The starting design is a nanobody that sits across two helices of a Cyclophyllidea dynein light chain and the short loop joining them.

Target sequence: MSLQKLKIDCEEGLLDTAIEAARKALSQSDSNRSRASYVRRVMDEKYGQAWCCVVGRDFGSELPYLPNHFAFFTVDNVSFLVCKSSENVIT

Starting nanobody: QVQLVESGGGLVQPRGSLRLSCAASGFTSSIYFMSWYRQAPGKEREMVSTIATDDGSTNYSDSVKGRFTISRDNAKNTVYLHMNSLKPEDTAVYYCNALTSDESPWGQGTQVTVSS

In silico complex, binder last:
């Protein structure tokens, strides 16, 4: 199992939570949509709404985010982009 | 407190069918996935099928695709595994698993035996 941090702008505790949620998502599902949904819901639950998560192997991204609320990393060659976009849920 | 209780296992002939059930109780955190795993003697536990609780999307291992169907009772935190076209290699103890934000408990397992 490998971890690579690509861009981090968050506290260590928040980062640890995101990485552990990513590891659990990988063990439970082969669906990147389901993986993203799980990680996002964990972050919303622990740190308040509203979080976003993108999961994939090869993508570009350019996202505005709240300062100190961004983690972009890979686990086992699967990329997880996790950020907080606003203080309120928009569904 | 937190419990997952599997049922429905038994002895069945090849090409037969079984339905397994897993009832979840005692959870105070939301369950995000419910899954079936299995373990044959001398082998590692392997994923069989998973259902996401938010939109009902499903995943299956390649070894069971087209033969097994996972479903969930919306009202009861109960998942089912509908097993059709059973083969001797499906013989195993089948375990239920639930994933919340911070825990992933297992049930005690139910034995499925497909006679050869």
């Amino acid at each position: 199992m490998s971890l690579q941090k690509l861009k981090i702008d968050c506290e260590e505790g928040l980062l640890d939570t995101a990485i552990e949620a990513a590891r659990k998502a990988l063990s439970q599902s082969d669906s990147n949509r389901s993986r993203a949904s799980y990680v996002r819901r964990v972050m919303d639950e622990k740190y308040g709404q509203a979080w976003c998560c993108v999961v994939g192997r090869d993508f570009g991204s350019e996202l505005p985010y709240l300062p100190n609320h961004f983690a972009f990393f890979t686990v086992d060659n699967v990329s997880f982009l996790v950020c907080k976009s606003s203080e309120n849920v928009i569904t | 407190q937190v419990q997952l209780v599997e049922s429905g296992g038994g002895l069945v002939q090849p090409r037969g069918s079984l339905r397994l059930s897993c009832a979840a109780s005692g959870f105070t955190s939301s369950i995000y996935f419910m899954s079936w795993y299995r373990q044959a003697p001398g082998k590692e536990r392997e994923m069989v099928s998973t259902i996401a609780t938010d939109d009902g999307s499903t995943n299956y291992s390649d070894s069971v695709k087209g033969r097994f169907t996972i479903s969930r009772d919306n009202a009861k935190n109960t998942v089912y595994l509908h097993m059709n076209s059973l083969k001797p290699e499906d013989t195993a103890v089948y375990y239920c698993n639930a994933l919340t934000s911070d825990e992933s408990p297992w049930g005690q397992g139910t034995q499925v035996t497909v006679s050869s």

Numbering runs sequentially along each chain, without an antibody scheme. The structures are modeled, so every effect on binding described here is a prediction.

In CDR1, binder Y32 lies against target Y38 and R41 and hydrogen-bonds to E45. Binder F33 covers target Q28, S29 and Y38, while binder S35 hydrogen-bonds to Q28. In CDR2, D54 and D55 both form salt bridges with target R33. In CDR3, L99 rests on target K24, Q28 and Y38, and S101 reaches target V42 and E45.

## Trial 1

Swapping F to L at position 33 and A to S at position 52 is computed to be strongly unfavorable relative to the start. The binder no longer has a reliable pose. Leucine may cover target Q28, S29 and Y38 less well than the flat ring, but the pairing leaves the cause open.

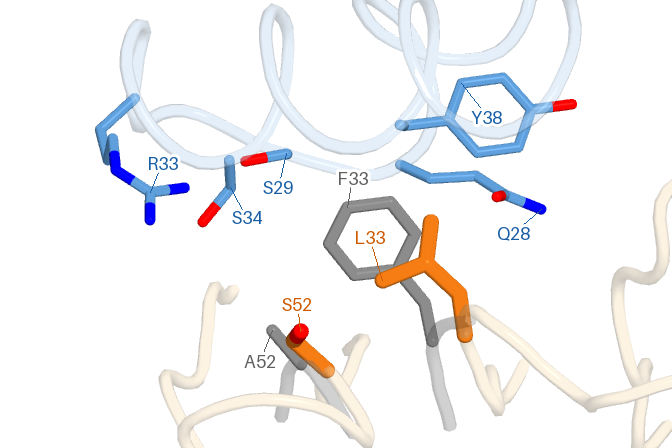
F to L at 33 and A to S at 52 near target Q28, S34 and Y38, with old side chains gray, new ones orange and target residues blue. Only one of the repeated predictions is pictured each time, with dashes for its possible hydrogen bonds; the text goes by what most predictions agree on, which may be fewer bonds.

## Trial 2

N to K at position 59, in CDR2, is computed to be strongly favorable. The asparagine only grazed target S29 and D30. Lysine lies along both, forms a salt bridge with D30 and hydrogen-bonds to the backbone of target L26 and S27. Its long, positive side chain seems well suited to a helix end with free carbonyls and an acid nearby. This becomes the current lead.

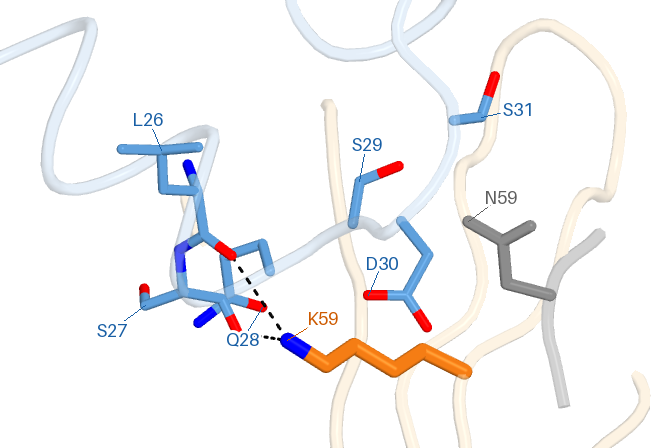
N to K at 59 beside target L26, S27, S29 and D30.

## Trial 3

Next come Y to E at position 32 and T to Y at position 50, a pair computed to be very unfavorable. The model cannot place this binder with confidence. Binder T50 sat against target Q28, where a tyrosine may be too bulky, though losing the ring at 32 could also contribute.

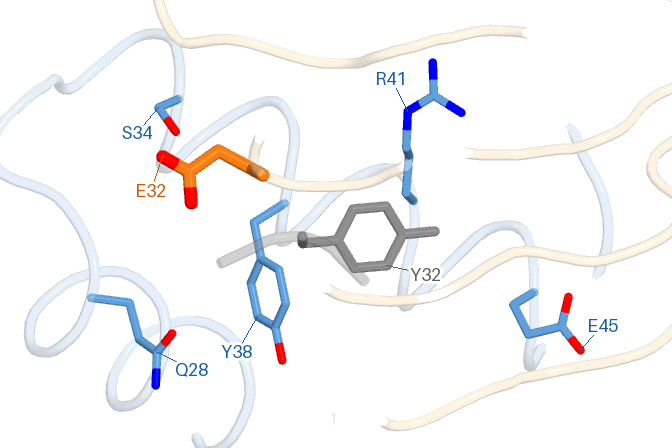
Y to E at 32 with target Y38, R41 and E45.

## Trial 4

With L to M at position 99 and S to N at position 101, the change is computed to be strongly unfavorable. Methionine keeps leucine's contacts with target K24, Q28 and Y38. Asparagine still touches target E45 but loses serine's hydrogen bond to it and the contact with V42, and binder F33 leaves target S34. Position 101 looks the likelier cause.

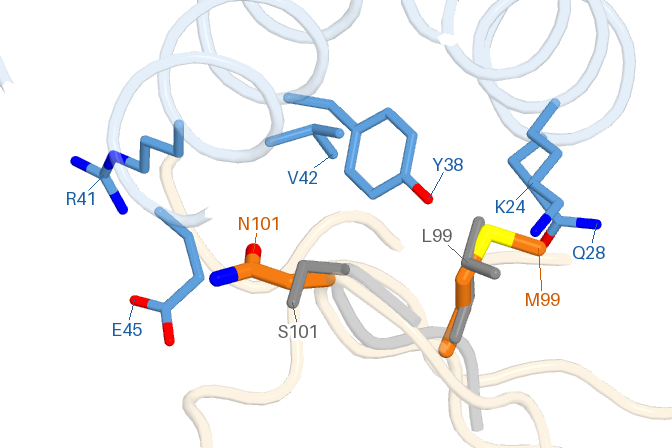
L to M at 99 and S to N at 101 facing target Q28, Y38, V42 and E45.

## Trial 5

A to S at position 52 plus T to A at position 58 is computed to be about neutral. The new hydroxyl hydrogen-bonds to target S34, but binder D54 loses its own bond to S34 while gaining a salt bridge with target R41. This may simply be an exchange of partners. Position 58 has no lasting contact either way, and the current lead stays.

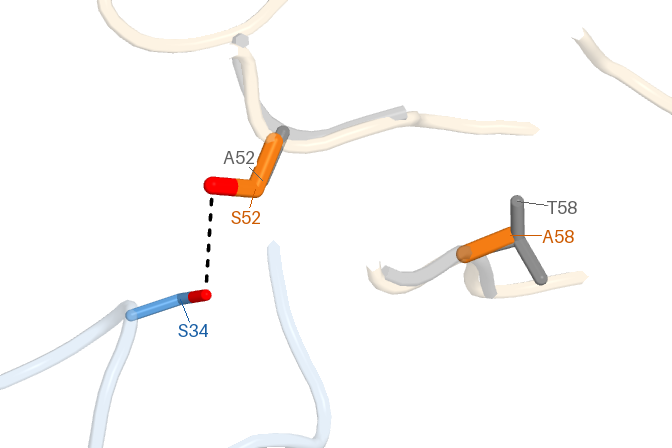
A to S at 52 and T to A at 58, with target S34.

## Trial 6

Together, Y to D at position 32 and D to L at position 54 are computed to be favorable. Binder D32 stays against target Y38 and trades the hydrogen bond to E45 for a salt bridge with R41. Binder L54 gives up a salt bridge with target R33 and a bond to S34, and instead rests on R33, plausibly on its nonpolar stem.

Around them, the backbone of binder S30 bonds to target R41 and binder D55 bonds to target S31, while binder S57, T100 and S101 each lose a hydrogen bond. The credit cannot be divided, and both swaps enter the current lead.

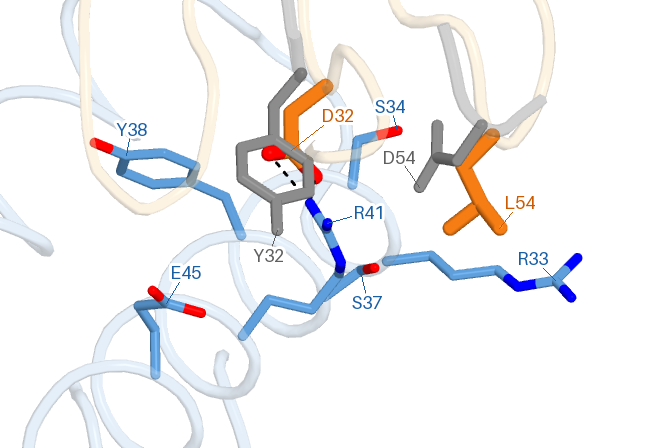
Y to D at 32 and D to L at 54 near target R33, Y38 and R41.

## Trial 7

The combination of F to G at position 33 and S to H at position 57 is computed to be highly unfavorable. The ring covered target Q28, S29, S34 and Y38, whereas glycine just brushes Q28. Binder S35 and Y37 also lose their hydrogen bonds to Q28. Histidine settles against target D30 and S31, but new contacts there and elsewhere apparently cannot make up for the emptied center.

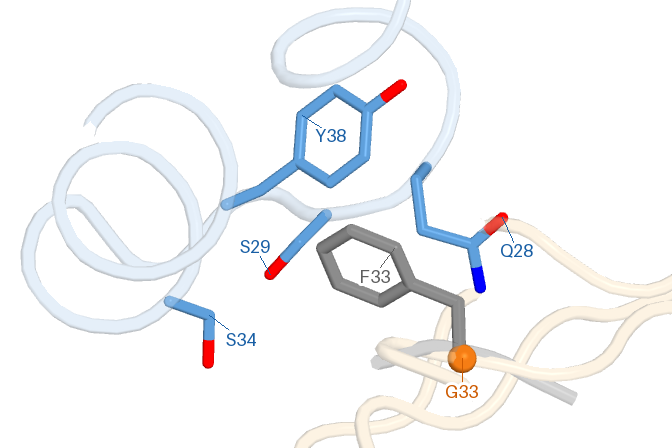
F to G at 33 among target Q28, S29, S34 and Y38.

## Trial 8

F to N at position 33, made with S to A at position 101, is computed to be unfavorable. Alanine retains serine's contacts with target R41, V42 and E45. Asparagine replaces the ring's broad packing with a hydrogen bond to the target Q28 backbone, and binder K59 loses its bond to target S27. The missing ring is the more probable cost.

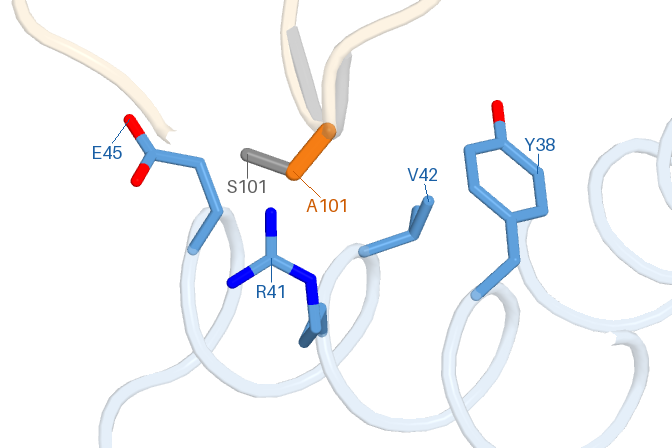
S to A at 101 beside target R41, V42 and E45.

## Trial 9

For L to V at position 54, the effect is computed to be negligible. Valine keeps the contact with target R33 and adds S34 and S37, while binder D55 loses its hydrogen bond to S34. Either aliphatic side chain seems to serve, and the current lead keeps leucine.

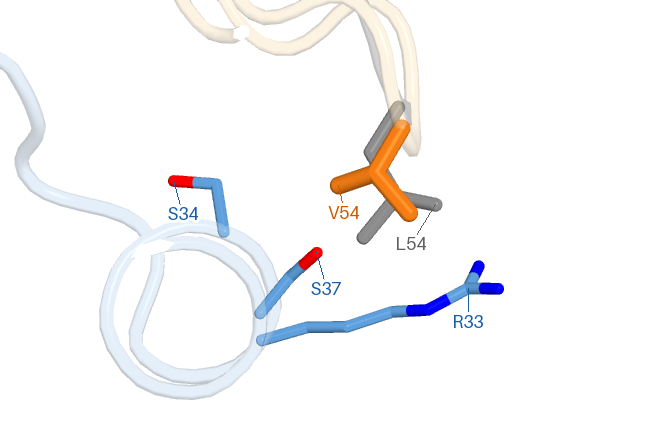
L to V at 54 with target R33, S34 and S37.

## Trial 10

A single swap, S to G at position 101, is computed to be unfavorable. Serine fitted against target R41, V42 and E45, while glycine only skims the helix. Binder S30 also loses its backbone bond to R41. Even a small side chain appears to fill useful space, and glycine may loosen CDR3 as well.

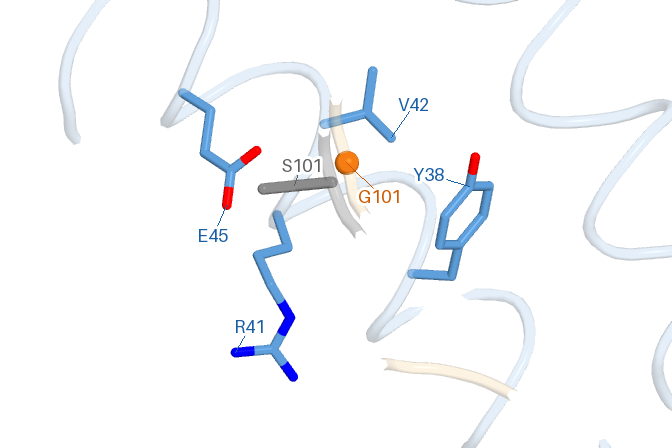
S to G at 101 opposite target Y38, R41, V42 and E45.

## Trial 11

F to V at position 33 is computed to be unfavorable. Valine reaches target Q28 but leaves S29, S34 and Y38, and binder S101 and D102 slip off target E45. Because this swap stands alone, it suggests that nonpolar character is insufficient without the ring's breadth.

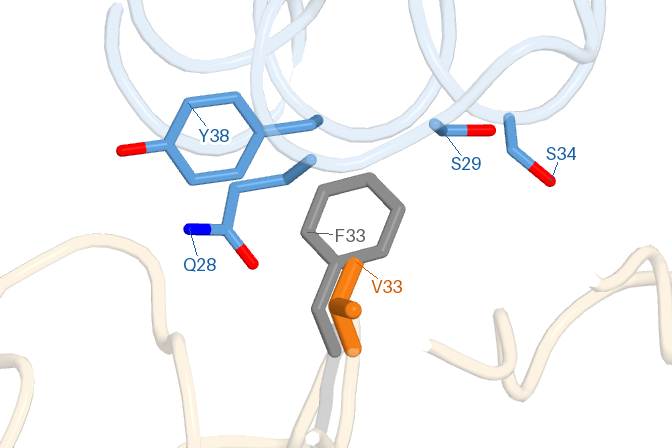
F to V at 33 among target Q28, S29, S34 and Y38.

## Trial 12

Pairing F to E at position 33 with D to S at position 55 is computed to be severely unfavorable. No dependable pose emerges. A charge now replaces the ring that lay on target Q28 and Y38, and the carboxylate that bonded to target S31 and S34 is gone. Either could be responsible.

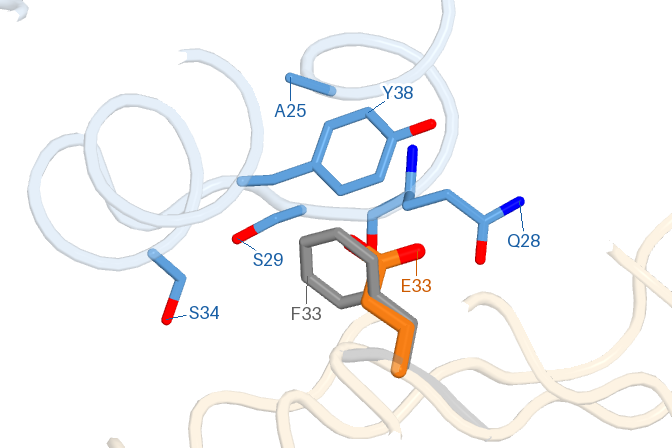
F to E at 33, overlaid on the earlier design's pose, with target Q28, S29, S34 and Y38.

## Trial 13

S to Y at position 35 and D to H at position 55 are computed to be very unfavorable together. The binder's placement is again uncertain. Binder S35 hydrogen-bonded to target Q28, and a tyrosine there may crowd it. Histidine may also substitute poorly for aspartate at target S31 and S34.

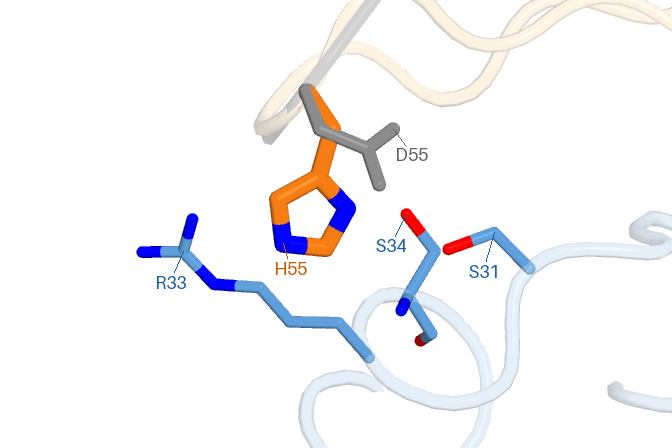
D to H at 55, overlaid on the earlier design's pose, with target S31, R33 and S34.

## Trial 14

Changing T to I at position 100 is computed to be unfavorable. Threonine lightly touched target Y38, and isoleucine finds no steady partner. Its neighbor, binder S101, gains hydrogen bonds to target Y38 and E45 but stops packing against R41, V42 and E45. The cost is probably indirect, through the way CDR3 sits.

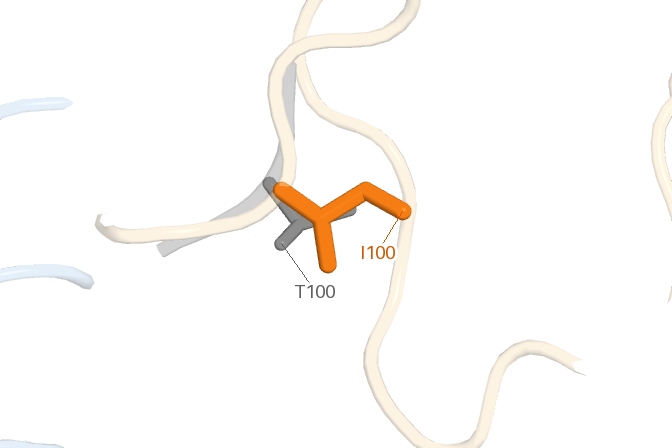
T to I at 100, with no target residue near enough to draw.

## Trial 15

S to T at position 30 with L to M at position 99 is computed to be favorable. Binder T30 leans on target R41, where serine made a backbone hydrogen bond. Methionine keeps target Q28 and Y38 but releases K24. Binder T50 gains a hydrogen bond to Q28, and binder S101 leaves target E45.

These modest shifts do not clearly explain the gain or show which swap supplies it, though they make methionine a less likely culprit in trial 4. Both swaps join the current lead.

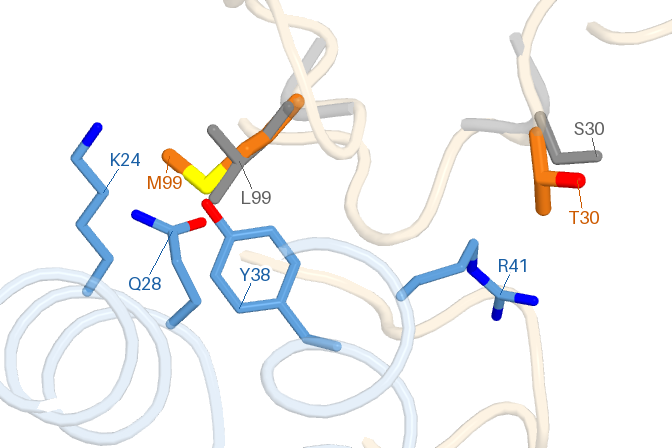
S to T at 30 and L to M at 99 with target K24, Q28, Y38 and R41.

## Trial 16

On its own, D to L at position 55 is computed to be strongly unfavorable. Leucine touches target R33 and S34 but cannot reproduce aspartate's hydrogen bonds to S31 and S34. Binder L54 also loses R33, and binder F33 loses S34. Those target hydroxyls seem to need a well-placed acceptor, even though leucine is accommodated one position earlier.

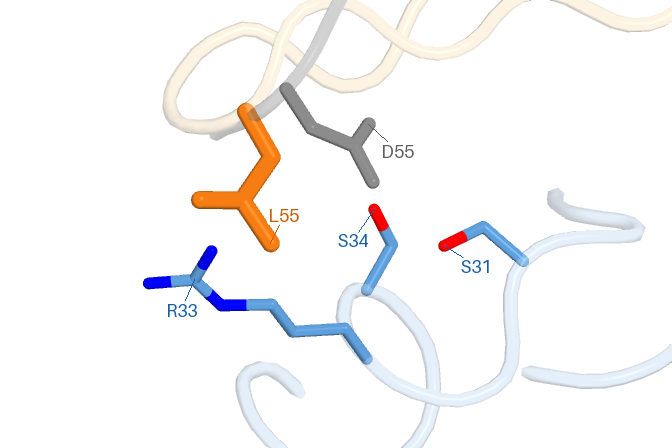
D to L at 55 beside target S31, R33 and S34.

## Trial 17

Two CDR3 swaps, T to G at position 100 and S to N at position 101, are computed to be unfavorable. Glycine makes only glancing contact with target Y38 and R41. Asparagine hydrogen-bonds to target E45 but abandons serine's packing against R41 and V42. That exchange, or a more flexible loop, could account for the loss.

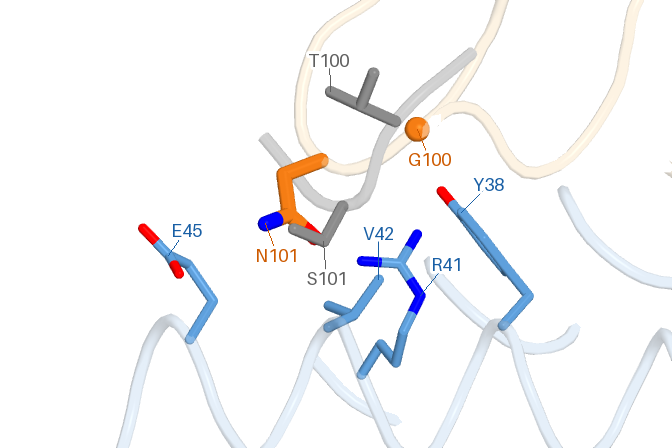
T to G at 100 and S to N at 101 along target Y38, R41, V42 and E45.

## Trial 18

When A to S at position 52 accompanies S to N at position 101, the result is computed to be unfavorable. Binder S52 bonds to target S34, and N101 contacts target R41, V42 and E45 and bonds to the R41 backbone. Only binder T50's bond to target Q28 disappears, so the contacts explain little. Every variant with N101 has fallen behind, although it has never been tried alone.

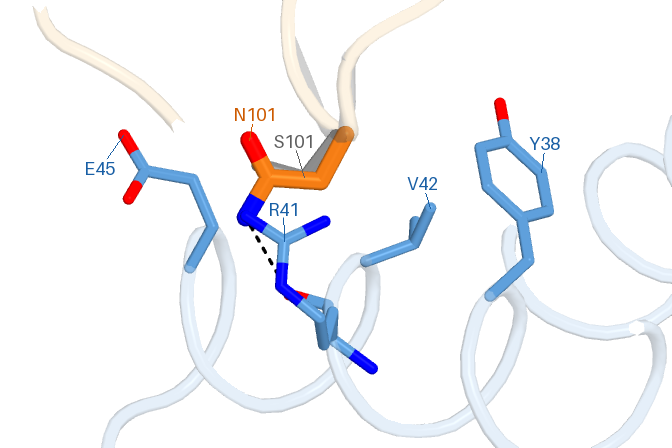
S to N at 101 with target R41, V42 and E45.

## Trial 19

A to S at position 52 combined with T to G at position 100 is computed to be unfavorable. Binder S52 again bonds to target S34, and glycine grazes target Y38 much as threonine did. The contacts show no obvious loss. Since S52 belonged to a neutral pair in trial 5, added flexibility at 100 is a reasonable suspect.

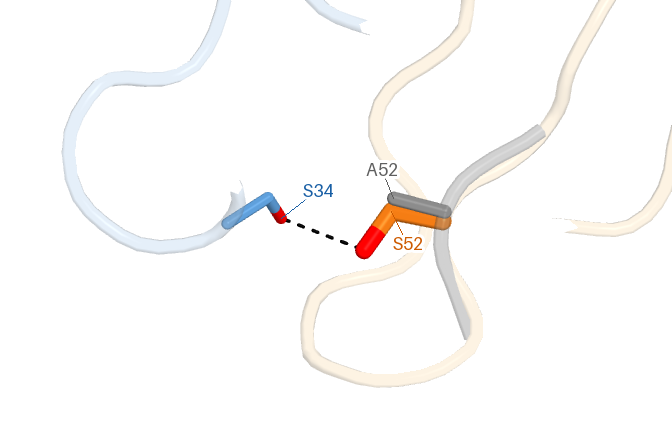
A to S at 52 next to target S34.

## What this target wants

The best design is the lead from trial 15, computed to be far more favorable than the start. It carries S to T at 30, Y to D at 32, D to L at 54, N to K at 59 and L to M at 99, and its interface is modeled with confidence.

Final nanobody: QVQLVESGGGLVQPRGSLRLSCAASGFTSTIDFMSWYRQAPGKEREMVSTIATLDGSTKYSDSVKGRFTISRDNAKNTVYLHMNSLKPEDTAVYYCNAMTSDESPWGQGTQVTVSS

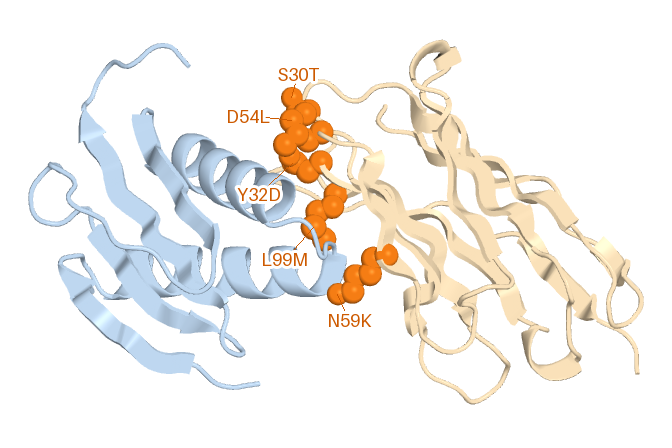
The whole final complex, with the target pale blue, the binder pale orange and side chains that differ from the start as orange spheres.

The predictions favor a broad aromatic ring at binder position 33, covering target Q28, S29, S34 and Y38. Binder S35, Y37 and T50 surround Q28 with hydrogen bonds, and M99 lies on Q28 and Y38. In CDR2, they favor lysine at 59 for target D30 and the neighboring backbone, aspartate at 55 for target S31 and S34, and leucine or valine at 54 against target R33. Target R41 is well served by binder D32 and T30, though each arrived with a second swap. CDR3 does best with threonine at 100 and a small serine at 101 against target R41 and V42.

The predictions argue against shrinking the ring at 33, replacing the aspartate at 55, or putting glycine or isoleucine at 100 or glycine at 101. Tyrosine at 35 or 50 and asparagine at 101 also look risky, on evidence from paired swaps only. Throughout, an extra hydrogen bond is not expected to help much if it comes at the expense of close packing.